# Mutating a minibinder against a DUF2019 protein

The starting design is a 79-residue minibinder modelled against a DUF2019 domain-containing protein from Gammaproteobacteria.

Target sequence: MAISEGDWNKFKELRKIALERFHLGVLSNAKSVSENEALSPVNRYRTLCRLVMGRDKDIVRIFDGFSRSWALDSLALMVAHDLLTDTELEVLSEGARDAISYAVRQPYEINWVDLPESAP

Starting binder sequence: DDEETPEQFAESLLRKLRLAAEDGPAALFAVLRRALLGTGDPAAFDRFLSPRLVEDERPRYEEAFREVVEEVRAEAARR

The binder's acidic N-terminal loop lies along target residues 65–68, with Asp1 and Glu3 forming salt bridges to target Arg68. On its first helix, Lys16 hydrogen-bonds to the target backbone, while Arg15, Glu22 and Asp23 pair with target Asp64, Lys57 and Arg61, respectively. Side chains from its first two helices gather around target Trp70.

Every structure here, and every gain, loss or lack of change, is estimated by computation rather than measured. Each design mutates the binder's best version so far, the parent sequence, and is compared with it.

## G38V and V54T

Together, G38V and V54T are predicted to be helpful. On the binder's second helix, Gly38 only grazes target Ser69, whereas valine packs against it. Binder loop position 54 makes no lasting target contact as either residue. The added packing is the likelier cause, but neither mutation is tested alone. Both enter the parent sequence.

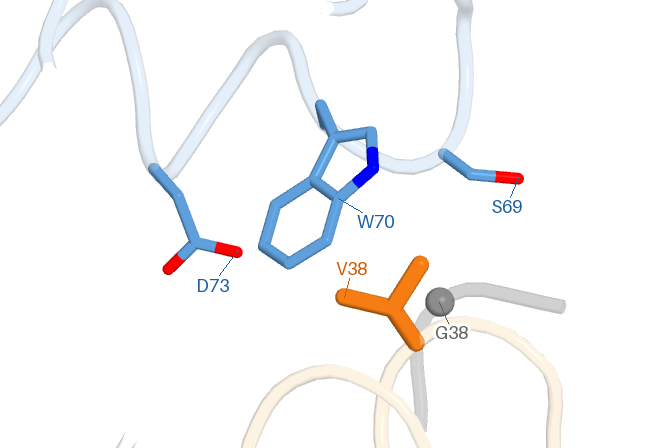
G38V near target Ser69, Trp70 and Asp73, with the old residue gray, the new one orange and the target's residues blue. Here and below, any dashes link polar atoms that lie close in one sampled model; only those that persist from model to model count as bonds in the text.

## L19Q

L19Q is predicted to be very harmful. Leu19, on the binder's first helix, rests against target Lys57 and Val60. Glutamine keeps both contacts and adds a hydrogen bond to the backbone of that lysine, but binder Asp23 loses its salt bridge to target Arg61. The new bond may not repay the cost of placing a polar amide against nonpolar atoms.

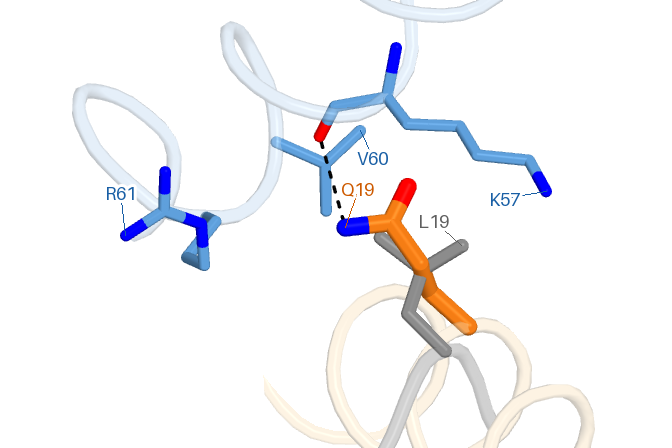
L19Q beside target Lys57, Val60 and Arg61.

## R15F

The prediction for R15F is strongly harmful. Phenylalanine cannot replace the salt bridge from binder Arg15 to target Asp64. The variant has no reliable modelled placement, so the lost charge is only a plausible explanation.

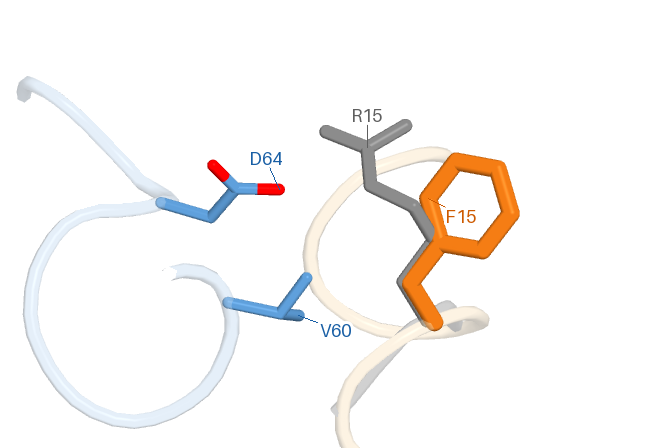
R15F with target Val60 and Asp64.

## S12F and K16Q

Combining S12F and K16Q on the first helix is predicted to be harmful. Binder Phe12 extends serine's contact with target Asp64 to Gly65 and Trp70. However, binder Lys16 hydrogen-bonds to the backbone of target Val60, Arg61 and Asp64, and glutamine keeps only the Val60 bond. That loss may outweigh the extra packing, though this design cannot separate the effects.

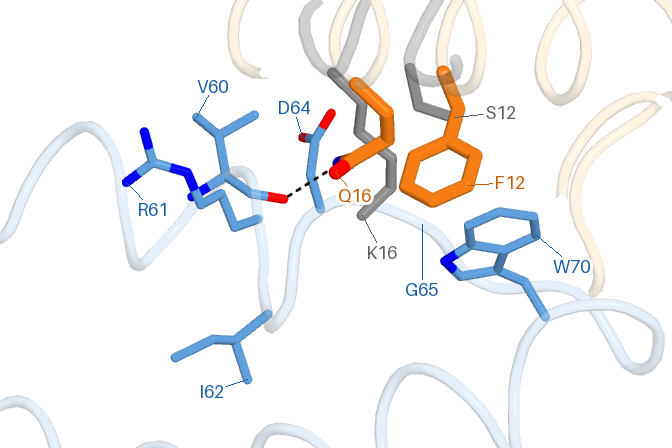
S12F and K16Q among target Val60, Arg61, Asp64, Gly65 and Trp70.

## E3G

E3G is expected to be very harmful. In the binder's loop, Glu3 lies against target Ser67 and holds target Arg68 by both a salt bridge and a hydrogen bond to its backbone. Glycine merely brushes target Trp8 and Phe66. Binder Asp2 takes over from Asp1 in pairing with the arginine, apparently without making up the loss.

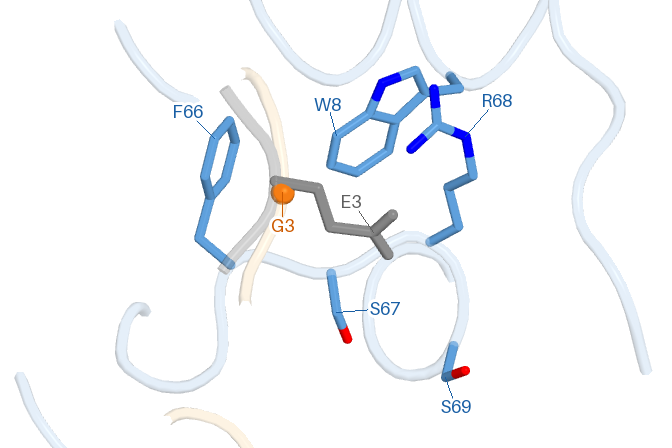
E3G near target Trp8, Phe66, Ser67 and Arg68.

## L19F

A harmful effect is predicted for L19F. Like leucine, the ring contacts target Lys57 and Val60, but binder Leu13 loses target Trp70 and binder Asp23 loses target Arg61. The bulkier side chain may shift how the first helix sits.

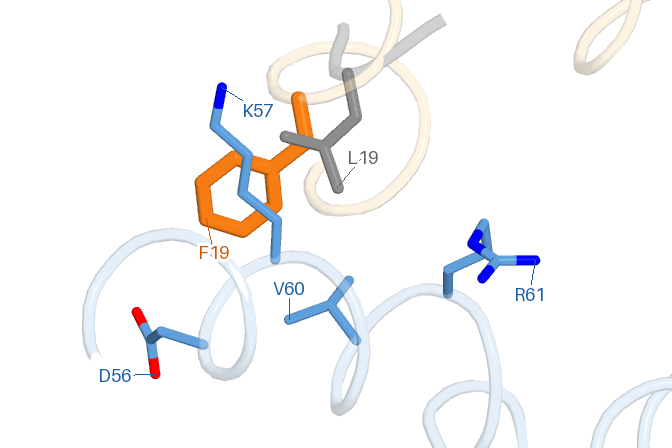
L19F beside target Asp56, Lys57, Val60 and Arg61.

## L19W

L19W is predicted to be severely harmful. The model cannot place this variant with confidence, so contacts offer no explanation. An indole may simply be too large where leucine fits against target Lys57 and Val60.

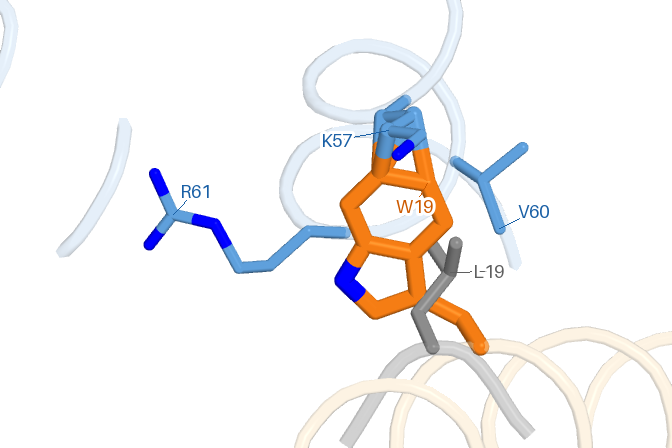
L19W with target Lys57, Val60 and Arg61.

## E4D and A35M

The pair E4D and A35M is predicted to be harmless, with no clear gain. In the binder's loop, Asp4 keeps glutamate's hydrogen bonds to the backbone of target Phe66 but gives up packing on target Gly65 and Ser67. On the second helix, binder Ala35 touches target Trp70, while methionine finds no stable partner. The mutations could be individually neutral or could cancel, and the parent sequence stays unchanged.

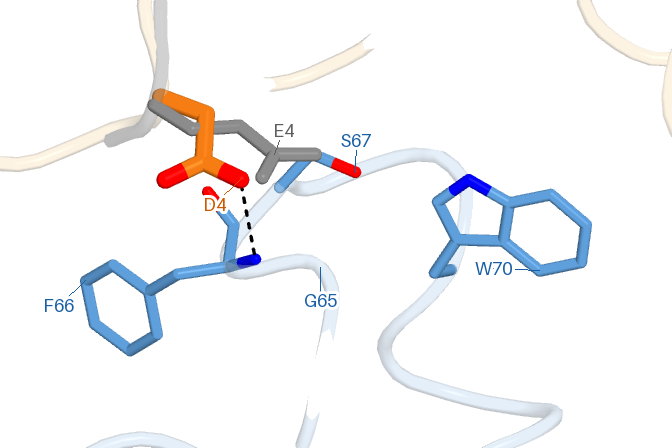
E4D near target Gly65, Phe66, Ser67 and Trp70.

## V31L

V31L is predicted to be helpful. Val31, on the binder's second helix, has no consistent target contact, but leucine reaches target Trp70. Its extra carbon probably improves hydrophobic packing on the indole, even though binder Leu13 loses contact with that ring. The parent sequence takes on V31L.

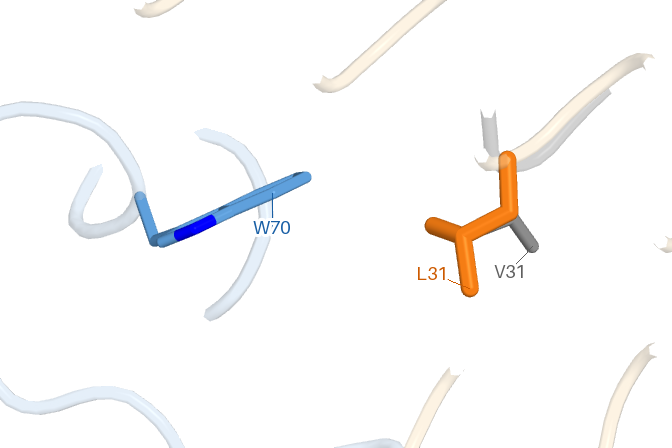
V31L beside target Trp70.

## E3T

For E3T, the predicted effect is very harmful. Threonine, short and uncharged, only skims target Arg68, losing glutamate's salt bridge and hydrogen bond. Binder Asp1 also releases that arginine, and binder Glu4 loses its backbone-to-backbone bond with target Phe66, suggesting that position 3 steadies the surrounding loop.

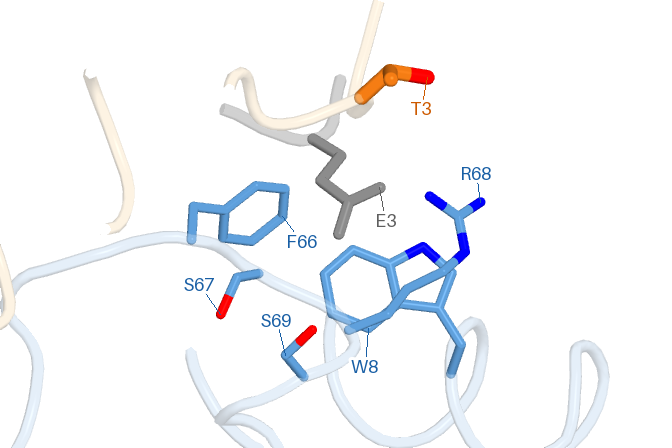
E3T with target Trp8, Phe66, Ser67 and Arg68.

## E3V and E4L

E3V with E4L is computed to be highly harmful. Binder Val3 keeps none of glutamate's hold on target Ser67 and Arg68. Binder Leu4 still lies against target Gly65 and Ser67 but no longer hydrogen-bonds to target Phe66. Hydrophobic side chains seem poorly suited to this polar stretch, although each mutation's share is unknown.

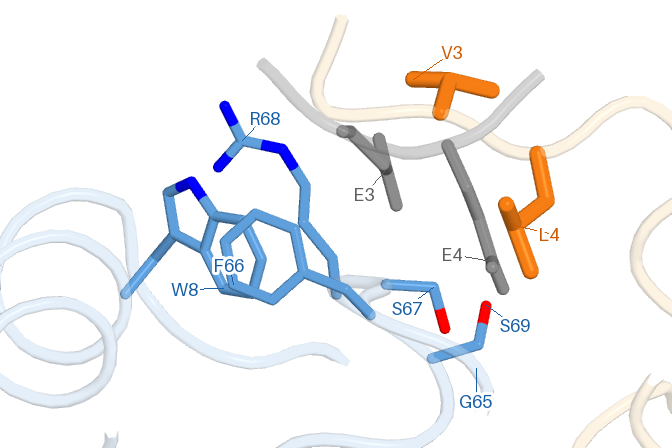
E3V and E4L along target Gly65, Phe66, Ser67 and Arg68.

## E4D

On its own, E4D is predicted to be helpful. The shorter acid again keeps the bonds to target Phe66 while dropping contact with target Gly65 and Ser67. Binder Glu3 now packs against target Trp8 and hydrogen-bonds to target Ser67, and binder Phe9 reaches target Gly65, though some packing is lost elsewhere. Aspartate may let its neighbors settle closer.

E4D joins the parent sequence. A35M may have masked this benefit earlier, but that design also lacked V31L.

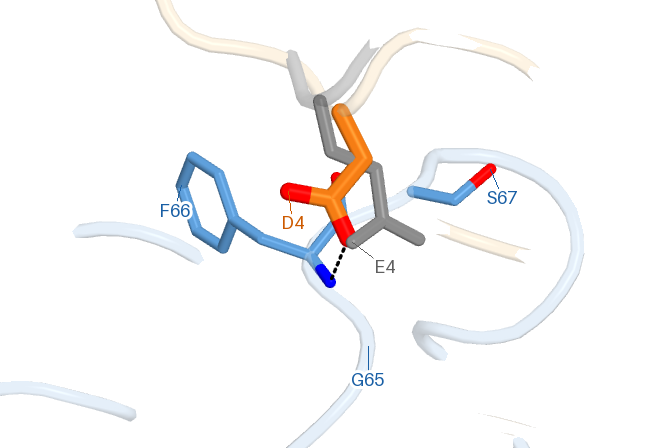
E4D beside target Gly65, Phe66 and Ser67.

## K16Q and A35P

Making K16Q and A35P together is predicted to be very harmful. Of lysine's hydrogen bonds, binder Gln16 retains only the one to target Asp64. Binder Pro35 packs on target Trp70, which alanine now scarcely reaches, but binder Val38 loses that ring. Proline lacks a backbone NH and may distort the second helix.

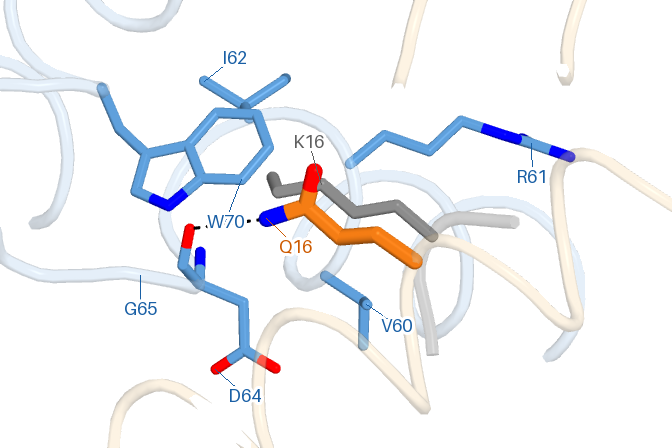
K16Q among target Val60, Arg61, Asp64 and Trp70.

## K16Y

K16Y is expected to be strongly harmful. No dependable bound arrangement emerges, so its contacts are unknown. A rigid phenol probably cannot mimic lysine's ammonium group, which can donate hydrogen bonds to several backbone carbonyls at once.

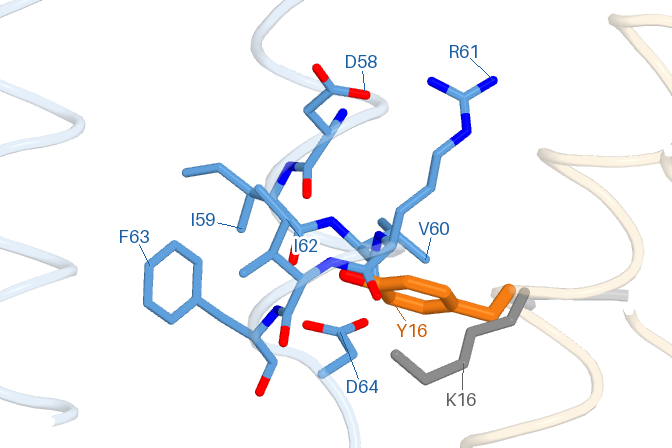
K16Y laid onto the earlier design's pose, near target Val60, Arg61 and Asp64.

## V38E

The prediction for V38E is harmful. Binder Val38 now contacts target Ser69 and Trp70, and glutamate keeps only the serine. Binder Lys16 also loses the tryptophan, although binder Arg34 gains a hydrogen bond to the serine's backbone. A carboxylate likely suits this aromatic patch less well than valine.

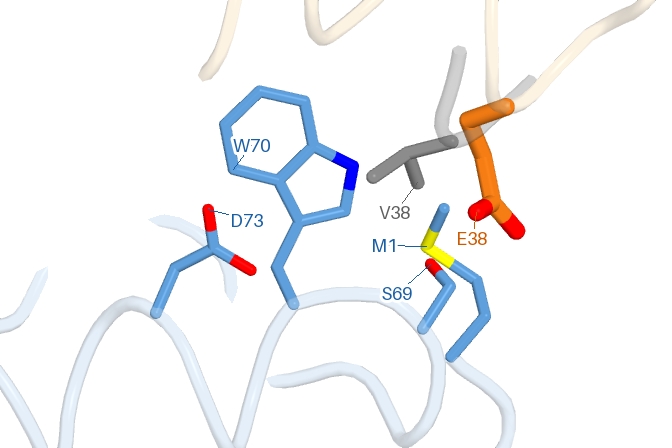
V38E near target Met1, Ser69, Trp70 and Asp73.

## R15P

R15P is predicted to be very harmful. The salt bridge to target Asp64 gives way to a glancing contact with target Val60, and the binder's N-terminal loop rearranges its contacts. Both the missing charge and proline's strain on the first helix could contribute.

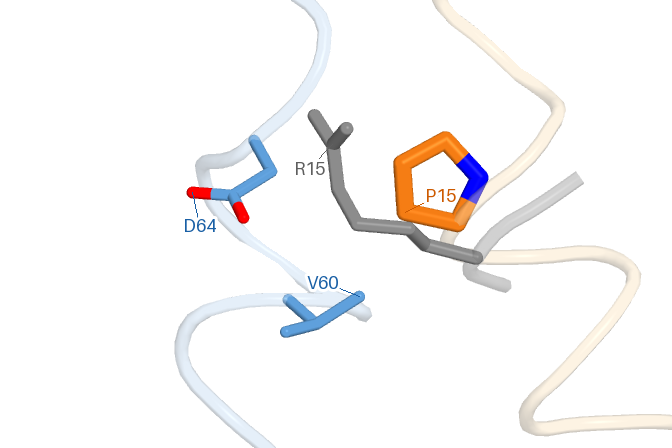
R15P with target Val60 and Asp64.

## L31W

L31W is predicted to be harmless but no improvement, so the parent sequence keeps leucine. Despite its size, binder Trp31 hardly meets target Trp70, where leucine packs. Binder Arg34 trades that ring for target Tyr102, and nearby gains and losses appear to balance.

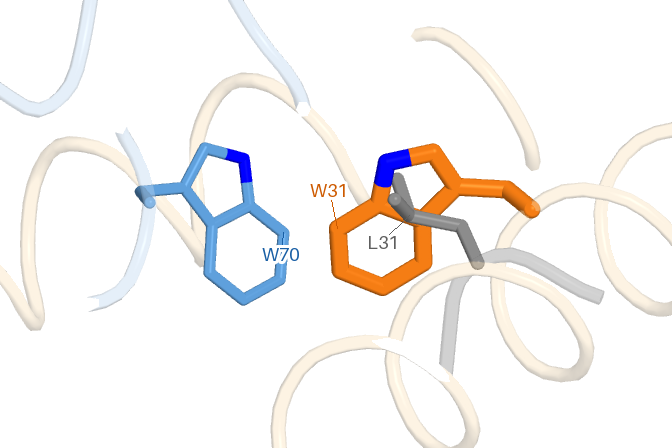
L31W beside target Trp70.

## K16Q

Alone, K16Q is predicted to be harmful. Glutamine still touches target Val60 and bonds to the backbone of target Asp64, but loses the hydrogen bonds to target Val60 and Arg61 and the packing on target Trp70. A neutral amide seems an incomplete substitute for lysine. The same parent sequence suffers more when A35P is included, suggesting that proline adds its own cost.

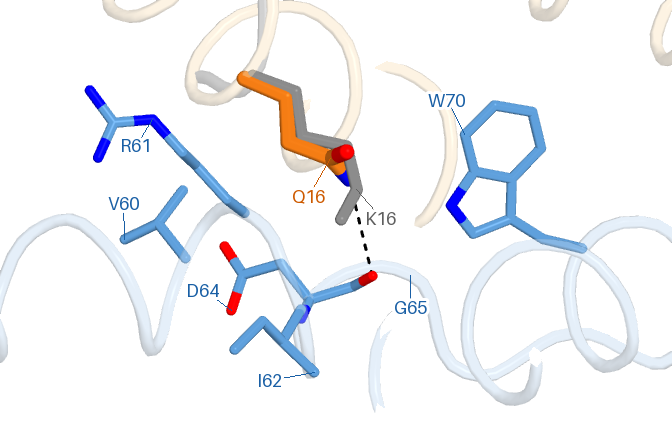
K16Q with target Val60, Arg61, Asp64 and Trp70.

## The final design

The best design carries E4D, V31L, G38V and V54T. It is predicted to be far better than the start, and its interface is modelled with confidence.

Final binder sequence: DDEDTPEQFAESLLRKLRLAAEDGPAALFALLRRALLVTGDPAAFDRFLSPRLTEDERPRYEEAFREVVEEVRAEAARR

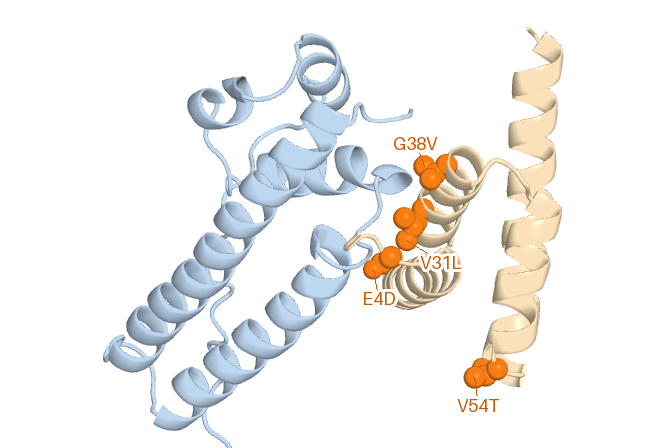
The final complex, with the target pale blue, the binder pale orange and side chains that differ from the start as orange spheres.

## What this target wants

The predictions favor an acidic binder loop along target residues 65–68, with glutamate at position 3 to engage target Arg68 and aspartate at position 4 to bond to the backbone of target Phe66.

On the binder's first helix, they favor Arg15 opposite target Asp64, Lys16 against the target backbone, and a medium-sized hydrophobic leucine at position 19. Binder Glu22 and Asp23 keep their salt bridges, though neither is mutated here. On the second helix, moderate aliphatic side chains at positions 31 and 38 suit target Trp70, and a larger ring at 31 adds nothing.

The predictions argue against removing the charges at binder positions 3, 15 and 16, placing an amide or aromatic ring at 19, putting an acid at 38, or introducing proline into these helices.